Researcher: The target is tubulin-specific chaperone A from leotiomyceta, possibly just one domain of it, and the binder is a 70-residue minibinder.

Target sequence: MAPPSKIAIATGSVLRLVKEEASYHKEIAQQEERITKLEASAGDENKEYTLRQEKQALAETRNVLPSMKTKISAALEKLEEALEANRDGGAEASAEDISKAEEAVAKGKEALGQAS

Starting design: GLSPEEEAGLSEYERAVLEAIKTYLEEIISSVKDFIETVEENPNSPLAEKRPARFISLVKELIDLIIAAL

Structure prediction before any mutation:
Amino acid sequence: MAPPSKIAIATGSVLRLVKEEASYHKEIAQQEERITKLEASAGDENKEYTLRQEKQALAETRNVLPSMKTKISAALEKLEEALEANRDGGAEASAEDISKAEEAVAKGKEALGQAS
Amino acid sequence: GLSPEEEAGLSEYERAVLEAIKTYLEEIISSVKDFIETVEENPNSPLAEKRPARFISLVKELIDLIIAAL
């Protein structure tokens, strides 16, 4: 059995990181919703404490995003390098691997806000 | 034994496997570092539950690669 190509490995790295970042954006939305509901609720003695804890968790989740962007950017650079090396003479990648890699490039650039 | 072409082919195969293993290990180490930093800063952080998911996925892929290489 042949090992995965450099393109396939780099494709997986980009997609895993993009998926992880998307999950943090989803968590942020859920945290914001919980905070909004808590602020609107008739509170008891624990409301202020609970609200402070939820806001701290939201801040922590938001603080992860810069490092995720850095990791996605680095993984995307490696994937594009693997694609260029394949064009120069490598015959490691199948058409399927190249198609998946191009999709991953698009998703990685979208996650970084670089798609026009 | 092996001819020079066969030895070069094995070296290329071995290099490709080792490079794949290295790449998966680097991602695993990054995931573990993120988890450790999260737990050290706030042991009760909800992020501590989310960090291991990528680690598990990477470990599964590494195991599949090793099994396939055997």

How does the binder sit?

Modeller: Its two helices and their connecting loop lie along a helical face of the target. One end covers the target's N-terminal Met1, Pro3 and Pro4, the middle meets its charged Arg16, Glu20 and Lys71, and the loop reaches its Tyr24, Glu60 and Val64. All the structures and binding effects we discuss are computed, not measured.

Researcher: What do T23E and L47Q do in the first round?

Modeller: The binder's Thr23, in helix 1, packs on the target's Ile9, and its loop residue Leu47 lies against the target's Tyr24, Glu60, Thr61 and Val64. The pair ranks about level with the start and is dropped. Both new residues keep those neighbours. Glu23 adds a salt bridge to the target's Lys78 and Gln47 a hydrogen bond to the Glu60 backbone, but packing lost elsewhere may cancel any gain.

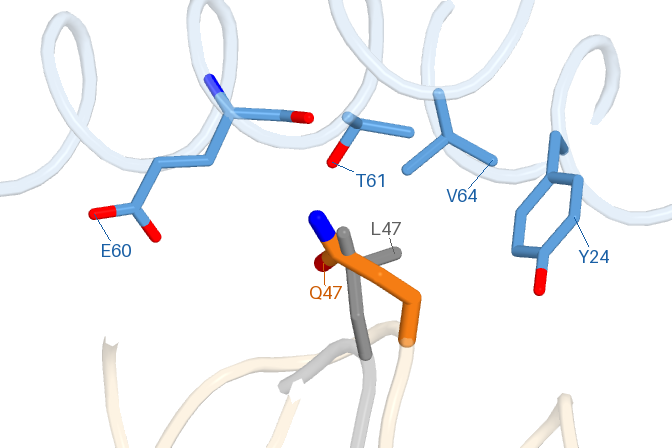
L47Q beside the target's Tyr24, Glu60, Thr61 and Val64, with the old side chain gray, the new one orange and target residues blue. Only one of the repeated predictions is pictured each time, with dashes for its possible hydrogen bonds; some don't hold up in repeat predictions, and the text doesn't count them.

Researcher: And P46E, in the loop?

Modeller: Pro46 rests on the target's Ala57. Predicted affinity holds steady, so the start remains the current lead. The glutamate pairs with the target's Arg34 but also nears its Glu27, so attraction and repulsion may offset each other.

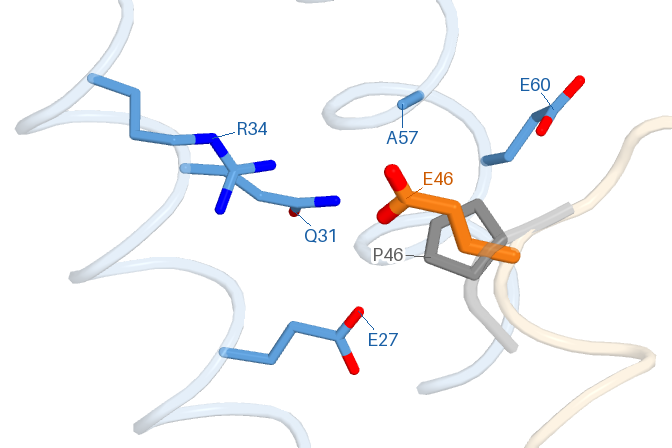
P46E with the target's Glu27, Arg34 and Ala57.

Researcher: What about A16D with R54K?

Modeller: Ala16, in helix 1, touches the target's Pro3. Arg54, in helix 2, packs on the target's Leu17 and Glu20 and forms a salt bridge with Glu20, though it sits near the like-charged Lys71. The ranking is essentially unchanged, and neither edit is kept. The pose shifts, however: Asp16 meets the target's Pro4, and Lys54 moves to its Ser23, Tyr24 and Glu27. New partners may compensate for those left behind.

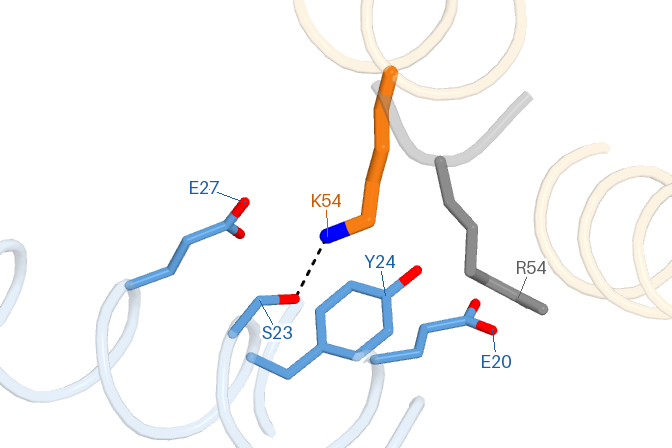
R54K with the target's Glu20, Ser23, Tyr24 and Glu27, the old binder laid onto the new pose.

Researcher: How do A16K and L65V fare?

Modeller: Ala16 sits on the target's Pro3, and Leu65, in helix 2, on its Pro4. Predicted affinity rises, making this the current lead. Lys16 and Val65 touch the same prolines as before. The shorter valine may fit more snugly, but this round cannot separate the edits.

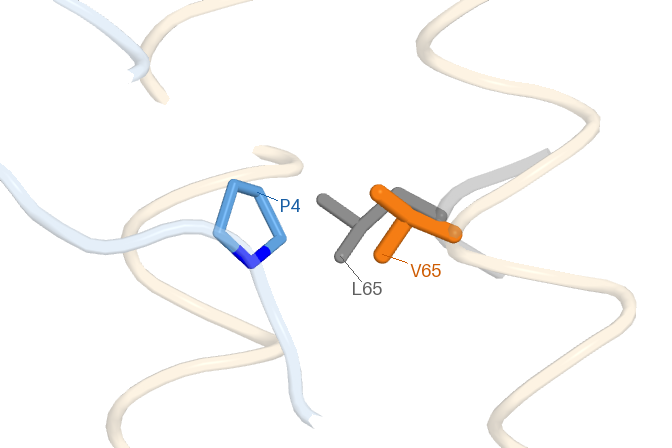
L65V beside the target's Pro4.

Researcher: Next is R54M with A68V.

Modeller: Arg54 now lies on the target's Arg16 and Leu17 while pairing with Glu20. Ala68, late in helix 2, touches the target's Met1. This design ranks lower and is set aside. It has no reliable placement, so there are no new contacts to read. Methionine cannot form the salt bridge, which is a plausible cause, though the bulkier valine could contribute.

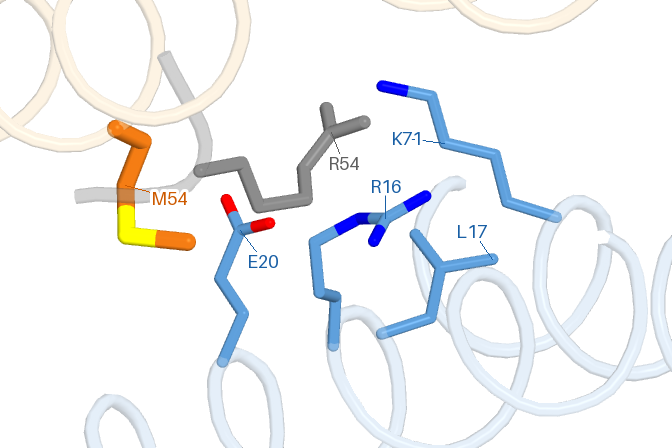
The site of R54M, with the target's Arg16, Leu17, Glu20 and Lys71.

Researcher: What if R54K is made alone?

Modeller: It replaces that same arginine, which spans the target's Arg16, Leu17 and Glu20. Predicted affinity falls, and arginine stays. Lysine keeps the Glu20 salt bridge but no longer touches Arg16 or Leu17. In this pose, charge alone seems unable to replace arginine's reach and broad, flat tip.

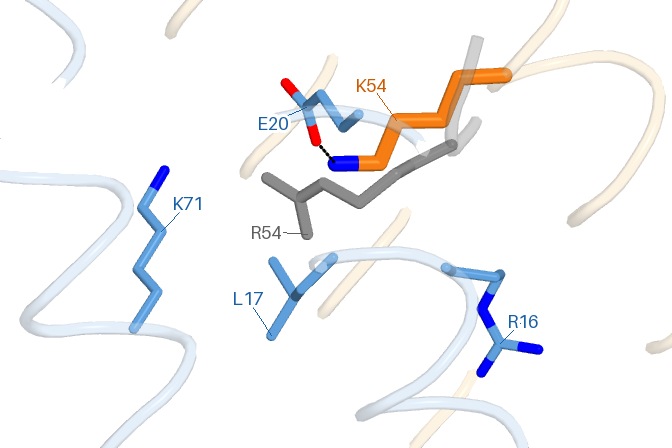
R54K among the target's Arg16, Leu17, Glu20 and Lys71.

Researcher: What happens with T38F?

Modeller: Thr38, in helix 1, has no consistent contact with the target. The edited design ranks higher and becomes the current lead. Phe38 packs on the target's Asn63 and Val64, while the binder's Asn42 moves its hydrogen bond from the target's Glu60 to Asn63. The large ring probably covers surface that threonine cannot reach.

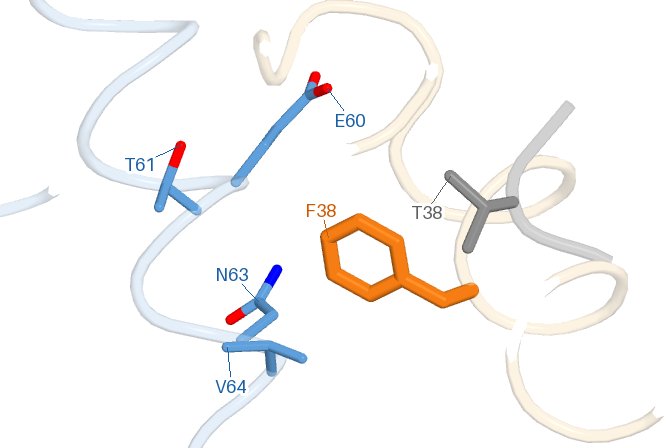
T38F near the target's Glu60, Thr61, Asn63 and Val64.

Researcher: And R54K on this background?

Modeller: Here Arg54 packs on the target's Arg16, Leu17 and Glu20, holding Glu20 by both a salt bridge and a hydrogen bond involving the backbone. Predicted affinity falls sharply, so the edit is discarded. Lysine retains only the packing and salt bridge with Glu20. The binder's Ala53 and Ser57 also lose their packing, suggesting that arginine helps seat this stretch of helix.

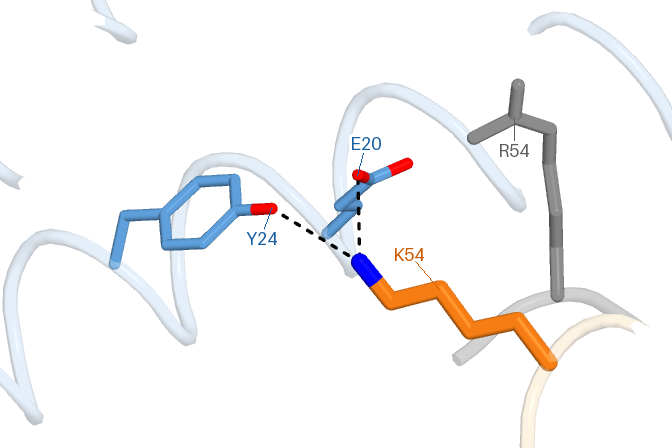
R54K with the target's Glu20 and Tyr24, the old binder laid onto the new pose.

Researcher: What about R54M together with L58F?

Modeller: Arg54 has the contacts just described, and Leu58, one turn along, leans on the target's Arg16. The pair ranks far lower and is not kept. The prediction settles on no convincing pose. Losing the arginine fits the earlier methionine result, but crowding by phenylalanine is also possible.

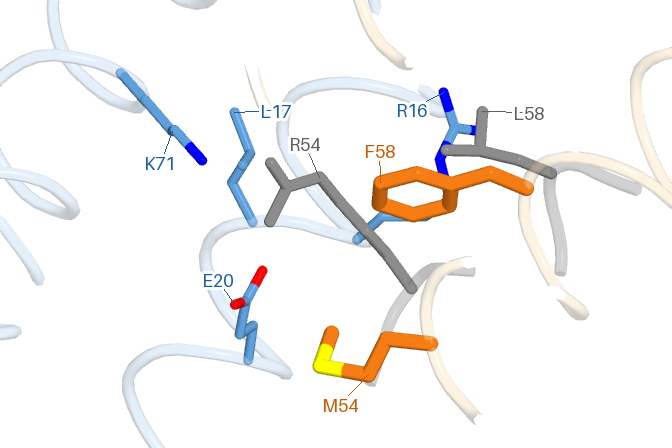
The sites of R54M and L58F, with the target's Arg16, Leu17, Glu20 and Lys71.

Researcher: V65L restores the starting residue. What follows?

Modeller: Val65 packs on the target's Pro4. With leucine, predicted affinity drops steeply, so valine stays. Leu65 only grazes the target's Pro3 and Pro4, and the distant Phe38 and Asn42 of the binder lose hold of the target's Asn63. A compact, branched side chain seems to seat this end better, which suggests that L65V contributed to the earlier gain.

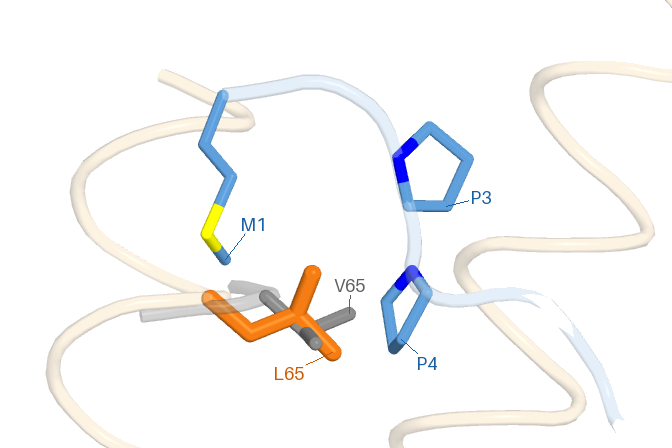
V65L beside the target's Met1, Pro3 and Pro4.

Researcher: How about E49K and L70Q?

Modeller: Neither Glu49, in the loop, nor Leu70, at the binder's C-terminus, touches the target consistently. The design ranks higher, and both edits join the current lead. The new residues make no regular contact either, and some contacts elsewhere disappear, so the interface does not explain the gain.

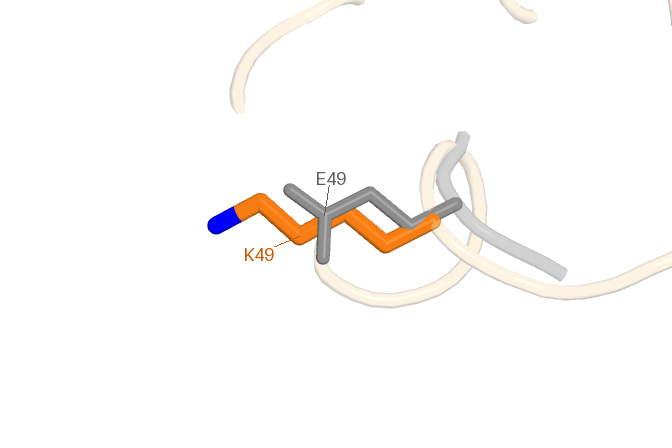
E49K, with no target residue close enough to be drawn.

Researcher: What does Y24I do to the binder?

Modeller: The binder's Tyr24, in helix 1, packs on the target's Ile9. Predicted affinity falls a long way, and tyrosine is retained. No trustworthy pose emerges with isoleucine. It may be too short to fill the space that the ring occupies.

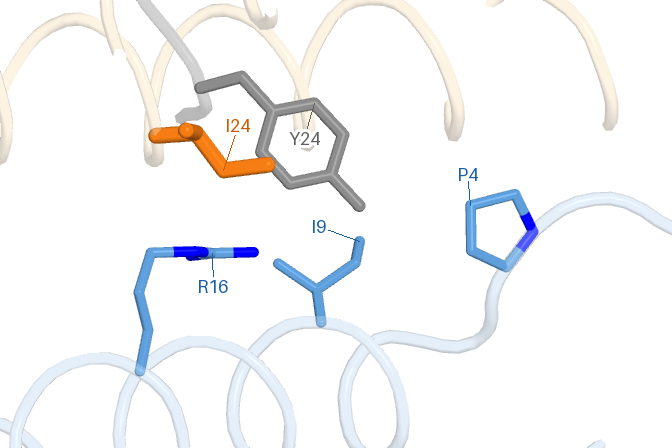
The site of Y24I, with the target's Pro4, Ile9 and Arg16.

Researcher: And S31D?

Modeller: Ser31, in helix 1, makes no lasting contact with the target. Predicted affinity rises, and this becomes the current lead. Asp31 forms a salt bridge with the target's Lys71, and the binder's Ser30 gains a hydrogen bond to the same lysine. The added negative charge probably suits a lysine that also has the binder's Arg54 nearby.

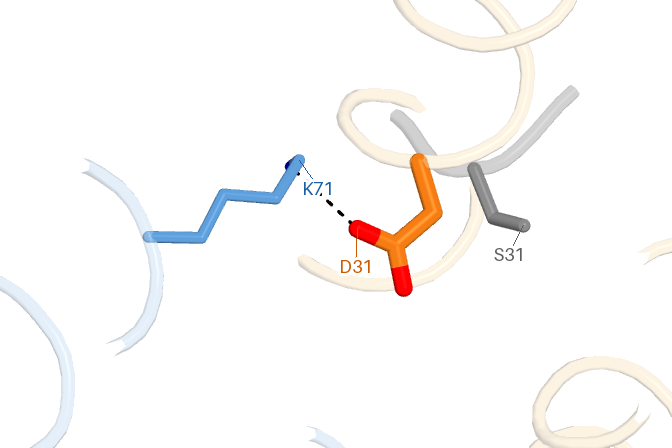
S31D beside the target's Lys71.

Researcher: What comes of Y13K with A48F?

Modeller: Tyr13, in helix 1, packs on the target's Pro3 and hydrogen-bonds to its Met1 backbone. Ala48, in the loop, has no stable contact. This pair ranks far lower and is dropped. Lys13 merely brushes Met1 and Pro3, while Phe48 finds no partner. Aromatic rings pack well on proline, so losing tyrosine is a likely cause, though A48F could also disturb the loop.

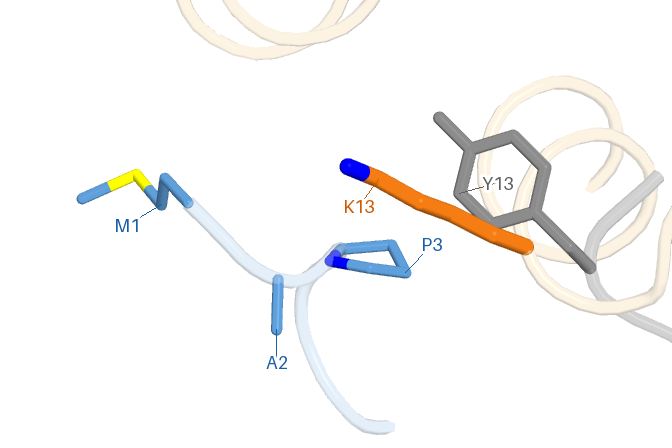
Y13K with the target's Met1, Ala2 and Pro3.

Researcher: And T23V combined with R54K?

Modeller: Thr23 touches the target's Ile9. Arg54 holds the target's Arg16, Leu17 and Glu20, and now also hydrogen-bonds to its Tyr24. Predicted affinity is much lower, leaving the current lead in place. Val23 still packs on Ile9, whereas Lys54 contacts only Glu20. The rounds with R54K alone point to the lysine, although valine's share is unknown.

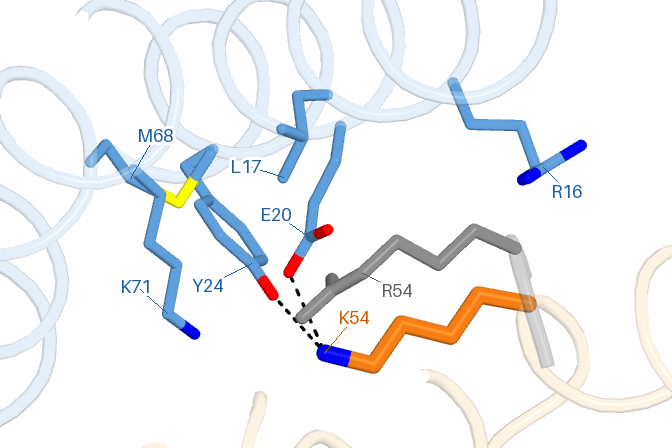
R54K among the target's Arg16, Leu17, Glu20, Tyr24 and Lys71.

Researcher: How do Y13K and R54K behave together?

Modeller: Tyr13 holds the target's Met1 and Pro3, and Arg54 reaches from its Arg16 to its Tyr24. The design ranks far lower, and neither edit is adopted. Lys13 packs on Pro3 without the hydrogen bond, Lys54 again keeps only Glu20, and the binder's Ser30 and Asp31 let go of the target's Lys71. The lysines probably preserve too little of the original contacts.

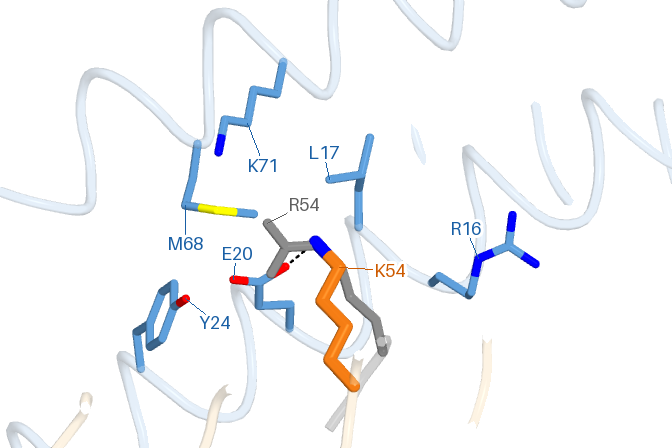
R54K with the target's Arg16, Leu17, Glu20, Tyr24 and Lys71.

Researcher: Which design is best overall?

Modeller: The one carrying A16K, S31D, T38F, E49K, L65V and L70Q. It ranks far higher than the start, and its interface is predicted with confidence.

Final design: GLSPEEEAGLSEYERKVLEAIKTYLEEIISDVKDFIEFVEENPNSPLAKKRPARFISLVKELIDVIIAAQ

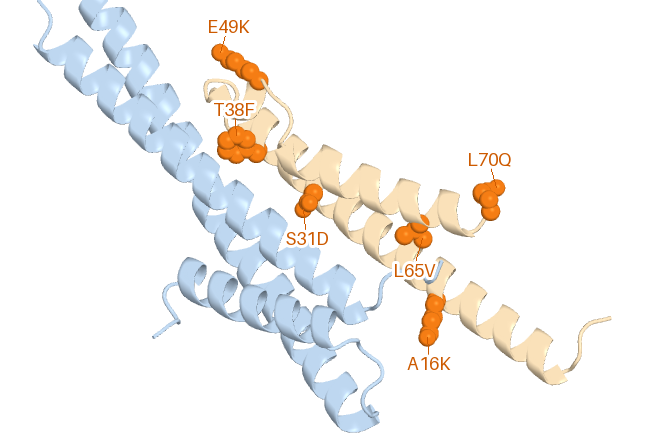
The whole final complex, with the target pale blue, the binder pale orange and side chains that differ from the start as orange spheres.

Researcher: So what does this target want from a binder?

Modeller: The predictions favor arginine at binder position 54, pairing with the target's Glu20 and packing on its Arg16 and Leu17. Around it they favor acidic side chains: the binder's Asp31 and Asp34 at the target's Lys71, and its Glu27 at the target's Arg16.

On either side, they favor well-fitted packing. The binder's Phe38 covers the target's Asn63 and Val64, its Tyr24 lies on Pro4 and Ile9, and its compact Val65 meets Pro4. Tyr13 on the target's Pro3 also looks worth keeping, though it is never changed alone.

They argue against leucine at binder position 65, isoleucine at 24 and lysine at 54, which breaks even only in a paired edit with a shifted pose. Methionine at 54 and lysine at 13 also look unfavorable, on evidence from paired edits. Extra salt bridges from positions 23 and 46 bring no predicted gain in the designs tried, so a new charge pair needs judging together with its neighbours and any packing it costs.